The target is an acetyltransferase (GNAT) domain-containing protein from Laceyella.

Target sequence (residues carry no prefix): MMRILDMKDPVTLSRIVEIQQRAYRIEAEIIGCDQLPPLNDTEDSLKCSPETFIGYYEQDVLVGVLSYEQNGQLVDICRLAIHPAYFRRGIASRLLSHALELDGAAIWEVQTGQANRPAINCYLKHGFTIVESFATPEGIQLVKLRK

Starting antibody Fv (heavy chain H: and light chain L:, each numbered sequentially): VH: EVQLQQSGAELVKPGASVKLSCTASGFDDDDDLYHWVKQRPEQGLEWIGRIVDDDGDIKYDPKFQGKATITADTSSNTAYLQLSSLTSEDTAVYYCARDFPYEYWGQGTTLTVSS VL: DIVLTQSQKFMSTSVGDRVSVTCKASQNVLVALAWYQQKPGQSPKALIYSPSGRESGVPDRFTGSGSGTDFTLTISNVQSEDLAEYFCQQERSEYNTFGGGTKLEIK

The predicted pose of the binder on its target:
Amino acid sequence: MMRILDMKDPVTLSRIVEIQQRAYRIEAEIIGCDQLPPLNDTEDSLKCSPETFIGYYEQDVLVGVLSYEQNGQLVDICRLAIHPAYFRRGIASRLLSHALELDGAAIWEVQTGQANRPAINCYLKHGFTIVESFATPEGIQLVKLRK
Amino acid sequence: EVQLQQSGAELVKPGASVKLSCTASGFDDDDDLYHWVKQRPEQGLEWIGRIVDDDGDIKYDPKFQGKATITADTSSNTAYLQLSSLTSEDTAVYYCARDFPYEYWGQGTTLTVSS
Amino acid sequence: DIVLTQSQKFMSTSVGDRVSVTCKASQNVLVALAWYQQKPGQSPKALIYSPSGRESGVPDRFTGSGSGTDFTLTISNVQSEDLAEYFCQQERSEYNTFGGGTKLEIK
């Protein structure tokens, strides 16, 4: 069950923070970086976010989130996080498919760690291609994908 | 623990069809991709296509469009490759593979097309 | 689409040597290049990804390098068990492509 999230609801905000902390800690280990921006989110920062959040619910429990920010014809996927207890159940793919159908004419972009093979595969199977590679100042290798 | 077990060797006549299978065991999810790869001597590895186990989305290399049909049965953790209108060009070893990107490979199935 | 060319179809080397297998892409594949090993009578086995990461259990004498269109798999201190065919493969998009392979013979 997928829904646009109410970013004014404290229960929703608290759950998003929990999901992000659990999921991005694992991704930080995969890519060798302990400073992923979503790990610094708070309920207050999320409440003021310009992004649109889509949530995936399992039996009325929020277990996954995707957020994006649209600027004209360009849509940037800012996060895609699944609670680790629900990994490898196709939830990330279903969230991504749902988001892409909201504006099929837009250009969709996302960045992820070059070493994050599960995330890259998820985007590739939805028609994204790798269009850039670069390093952060800290030396972490990233790729940008576009659909 | 993790295994991809493919069906046995096939000897078939030109013009026939064949259905090869690949059964996964030891995997802890069912939202992964099954890939099929063809290998002929001197021709190397050719990607045929893939199926997403969860939703059944399928992609083929254009060279195999119309030749190959990929299906899956989620309840048995099995993917299938059906090849139609067989010719000597279809004589090859066929592999299934799974995970990021092809971390696990089946043992291969030898298909011989001969009259 | 993207064509991967391994210009050396056969290579011969000796135990202890250093050998380099090359792969050239017809288009920029950025860093999306992997390497596979296939020993005689066996299925392919993943070695290298993106293009310098090693798969679990792969000895560190195998190294991948390159970006864009030119990639190299280097095997240092070659061992007799390295007798195999080596394939490159690109993953810039979901339409995966393999190189033609390079057979390494150990004398």

All structures and binding effects here are computed predictions, not experimental measurements.

## Round 1

Do D to G at position H:28, V to S at L:31 and G to Y at L:53 make a poorer binder than the starting design?

Prediction: No, a better one, which becomes the reference. In CDR-L1, L:S31 keeps valine's contact with Q114 and turns its contact with S133 into a hydrogen bond. L:Y53 lies against Q114 and A115, where glycine made no steady contact. H:G28 gives up a salt bridge to R88, but H:D30 now meets that arginine. No substitution can take sole credit.

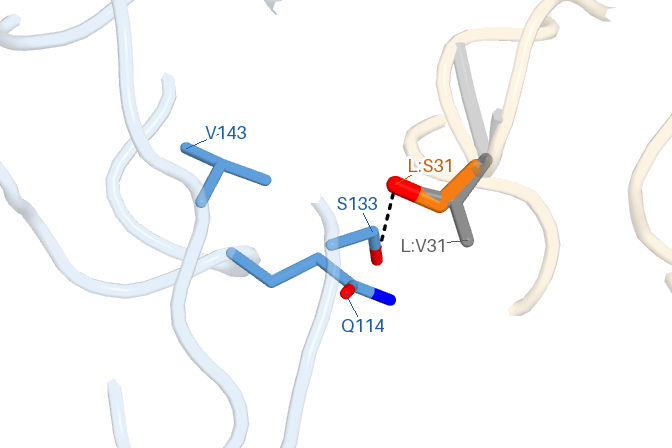
V to S at L:31, with the old side chain gray, the new one orange, and target Q114, S133 and V143 blue. Here and below, any dashes link polar atoms that lie close in one sampled model; the text counts only contacts that most of the models share.

## Round 2

What do R to K at position H:50 and Y to Q at L:49 mean for binding?

Prediction: Decline, and a large one. H:R50 only grazed K125, whereas framework residue L:Y49 rested against A115 and R117 and hydrogen-bonded to the A115 backbone. Losing its ring may be costly, but no reliable pose emerges to show this.

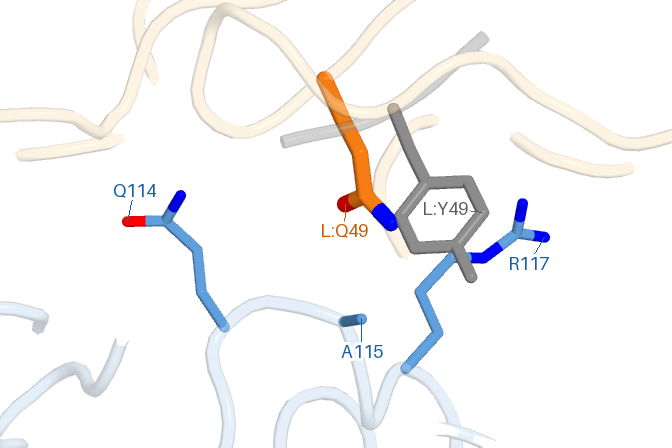
Y to Q at L:49, with target Q114, A115 and R117.

## Round 3

Are Y to Q at position H:104, A to E at L:34 and E to W at L:55 likely to hurt the interaction?

Prediction: Yes, badly. L:W55 still touches R117 but, being uncharged, cannot keep glutamate's salt bridge. The backbone hydrogen bond between L:R92 and I130 also disappears. The other substituted positions make no steady target contact before or after, though they could matter indirectly.

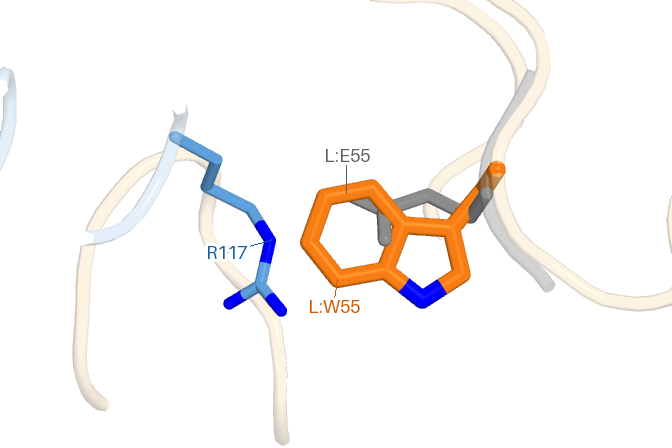
E to W at L:55, with target R117.

## Round 4

Do V to I at position H:52 and R to M at L:92 weaken or strengthen the association?

Prediction: They strengthen it, and this variant becomes the reference. In CDR-L3, L:M92 loses arginine's side-chain hydrogen bond to I130 but still nestles against this strand residue, bonded backbone to backbone. Methionine may better suit a nonpolar neighbour, although H:I52, newly brushing K125, could contribute.

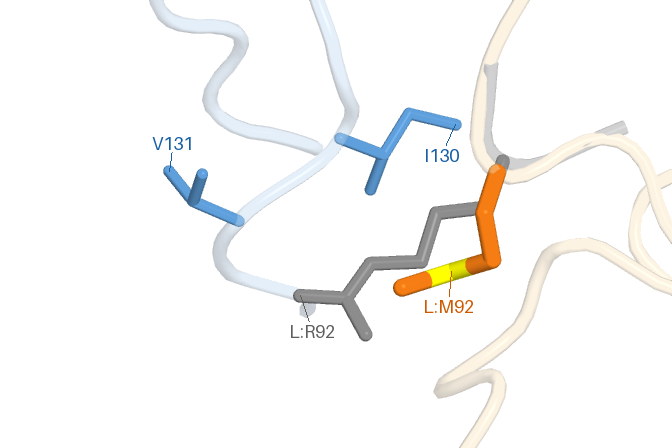
R to M at L:92, with target I130 and V131.

## Round 5

Will the target be bound less tightly after D to P at position H:29, P to F at H:101 and A to M at L:32?

Prediction: Yes, far less tightly. H:P29 sits more closely against R89, H:F101 only skims R117, and L:M32 presses on I130 and V143, where alanine merely brushed I130. The binder shifts, and L:L30 loses I130 and V131, suggesting that the new contacts displace useful ones.

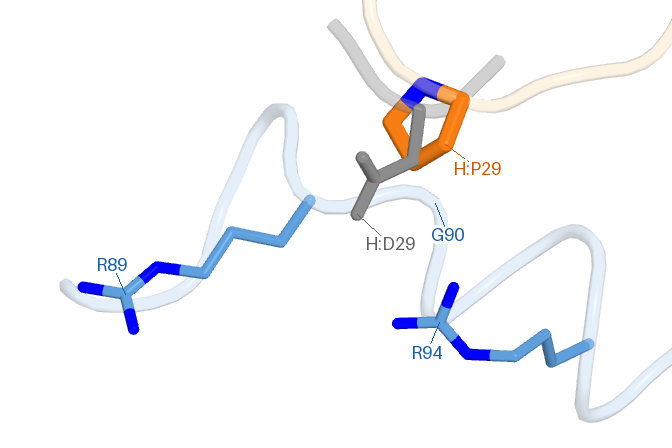
D to P at H:29, with target R89, G90 and R94 and the old binder overlaid on the new pose.

## Round 6

Do D to N at position H:99 and Y to T at L:53 reduce the binder's hold?

Prediction: Yes, the hold is reduced. Neutral H:N99 loses the salt bridge to R88, while the shorter L:T53 leaves Q114 and scarcely reaches A115. A new salt bridge from H:D31 to R88 apparently fails to compensate.

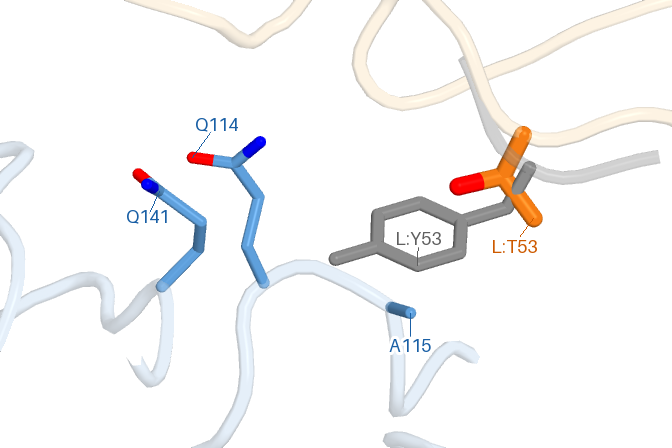
Y to T at L:53, with target Q114, A115 and Q141.

## Round 7

Do Y to W at position H:104 and S to G at L:31 make a poorer binder than the reference?

Prediction: Yes, a poorer one. Without serine's hydroxyl, L:G31 loses the hydrogen bond to S133, and L:M92 no longer lies snugly against I130. Neither residue at H:104 steadily touches the target, so the serine loss is the likelier cause.

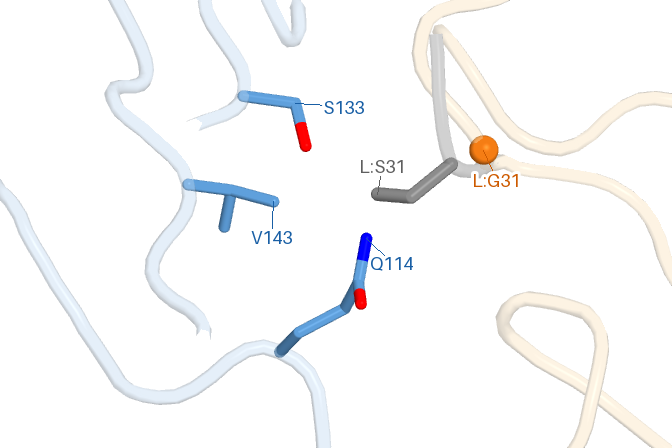
S to G at L:31, with target Q114, S133 and V143.

## Round 8

Which word describes the binding effect of P to F at position H:101 and A to M at L:32?

Prediction: Decline. Like proline, H:F101 hardly meets R117. L:M32 makes fuller contact with I130, but the pose moves, separating L:L30 from I130 and V131 and breaking the backbone bond between L:M92 and I130.

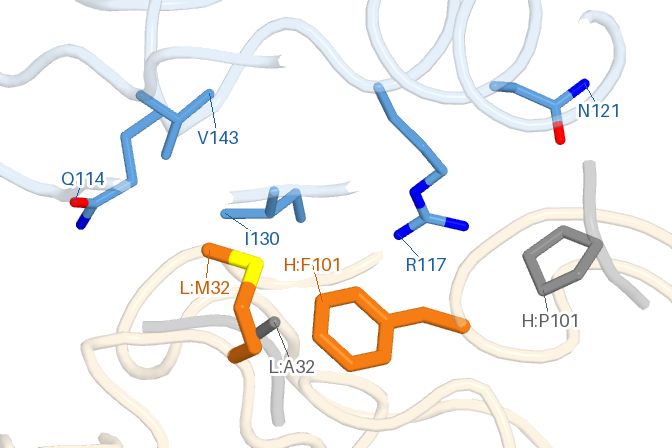
A to M at L:32 and P to F at H:101, with target Q114, R117, N121, I130 and V143.

## Round 9

Is A to M at position L:32, on its own, likely to hurt the interaction?

Prediction: Yes, severely. Methionine again leans on I130 and the binder shifts. L:M92 loses its backbone bond to I130, and L:S93 leaves T129. With the substitution isolated, a reasonable inference is that its bulk pushes neighbouring residues off the target strand.

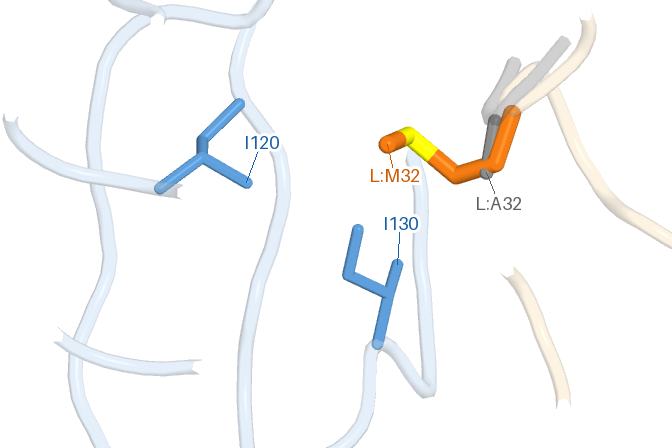
A to M at L:32, with target I120 and I130.

## Round 10

Do L to F at position H:33 and A to M at L:32 weaken or strengthen the association?

Prediction: They weaken it greatly. H:F33 rests on K125 as leucine did. L:M32 engages I130 while L:L30 loses I130 and V131, again consistent with crowding. A new salt bridge from H:E103 to R117 does not rescue the variant.

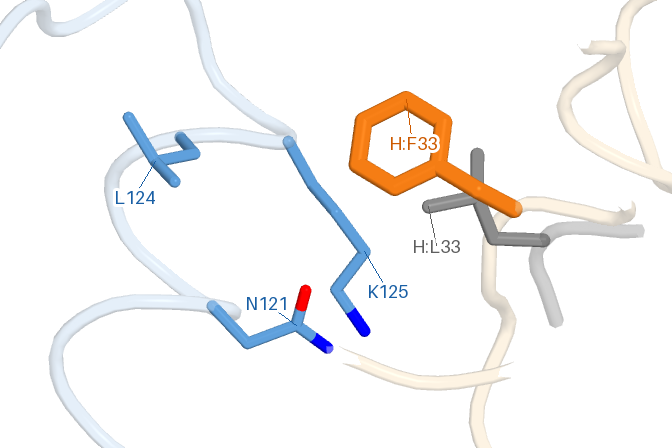
L to F at H:33, with target N121, L124 and K125 and the old binder overlaid on the new pose.

## Round 11

Will the target be bound less tightly after L to I at position H:33 and E to R at H:103?

Prediction: Yes, less tightly. H:I33 keeps the contact with K125, and H:103 has no steady partner either way, so the contacts do not explain the result. Reversing a charge near the target's basic residues may be unfavourable.

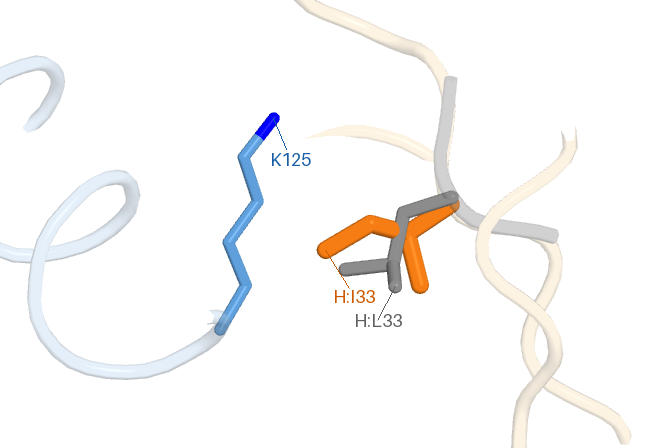
L to I at H:33, with target K125.

## Round 12

Does S to Q at position L:50 reduce the binder's hold?

Prediction: No, the hold becomes firmer, and this variant becomes the reference. This CDR-L2 position gives up serine's hydrogen bond to the Q114 backbone but stays against Q114 and now reaches helix residue I120. Glutamine's extra reach seems to outweigh the lost bond.

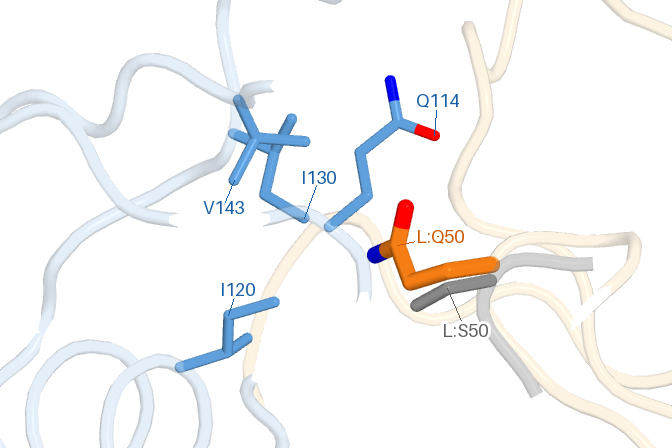
S to Q at L:50, with target Q114, I120, I130 and V143.

## Round 13

Does Y to K at position L:53 make a poorer binder than the reference?

Prediction: Yes, a much poorer one. Lysine only grazes Q114 and A115, which tyrosine covered. L:S31 also loses its bond to S133, and L:L30 leaves I130 and V131. A flexible, charged chain probably cannot replace the broad ring.

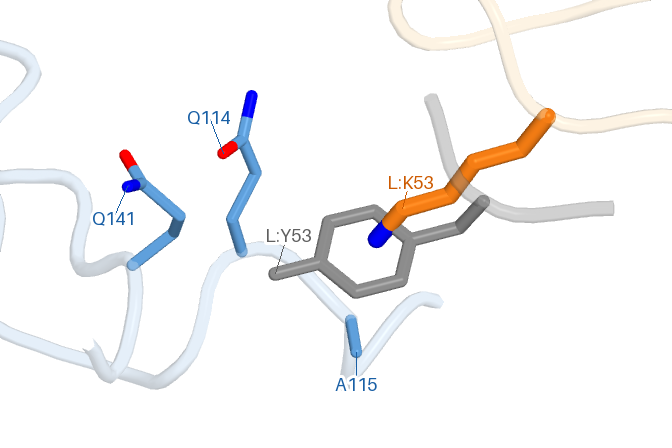
Y to K at L:53, with target Q114, A115 and Q141.

## Round 14

What do L to F at position H:33 and F to W at H:100 mean for binding?

Prediction: Decline. H:F33 still meets K125. In CDR-H3, H:W100 settles against R117, giving up phenylalanine's contact and backbone hydrogen bond with N121. The larger ring may fit this helix less well, though its effect is not isolated.

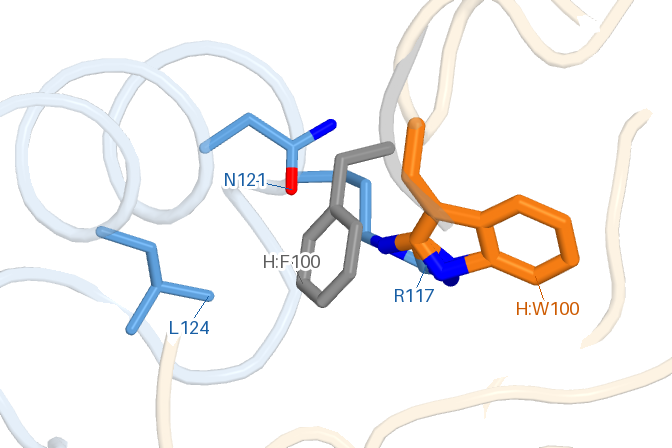
F to W at H:100, with target R117, N121 and L124.

## What the target wants

The best design, from round 12, is predicted to bind far better than the start. It carries H:G28, H:I52, L:S31, L:Q50, L:Y53 and L:M92.

Final sequence: VH: EVQLQQSGAELVKPGASVKLSCTASGFGDDDDLYHWVKQRPEQGLEWIGRIIDDDGDIKYDPKFQGKATITADTSSNTAYLQLSSLTSEDTAVYYCARDFPYEYWGQGTTLTVSS VL: DIVLTQSQKFMSTSVGDRVSVTCKASQNVLSALAWYQQKPGQSPKALIYQPSYRESGVPDRFTGSGSGTDFTLTISNVQSEDLAEYFCQQEMSEYNTFGGGTKLEIK

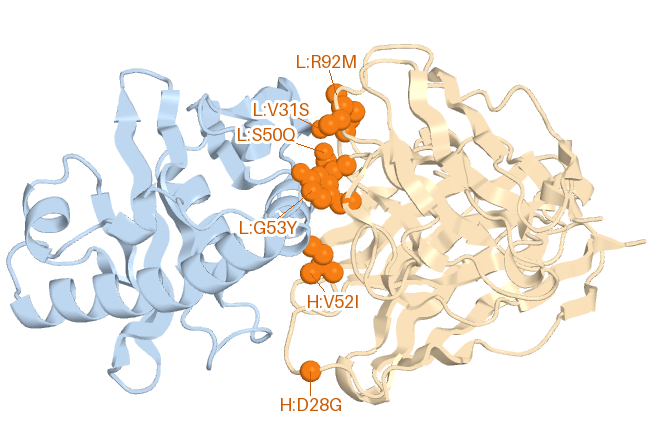
The final complex, with the target pale blue, the binder pale orange and side chains that differ from the start as orange spheres.

Along the T129 to S133 strand, the predictions favor nonpolar L:L30 and L:M92, a backbone bond to I130, a hydroxyl at L:31 and a small residue at L:32. Around Q114, A115 and I120, they favor aromatic L:Y49 and L:Y53 with the reach of L:Q50.

Acidic residues complement the basic surface: H:E103 and L:E55 pair with R117, H:D31 pairs with K125, and H:D30 lies against R88. Nonpolar H:L33 and H:F100 cover K125 and N121.

The predictions argue most clearly against methionine at L:32 and lysine at L:53. With less certainty, because other substitutions came alongside, they discourage replacing L:Y49, enlarging H:F100 or removing the acids at H:99, H:103 and L:55.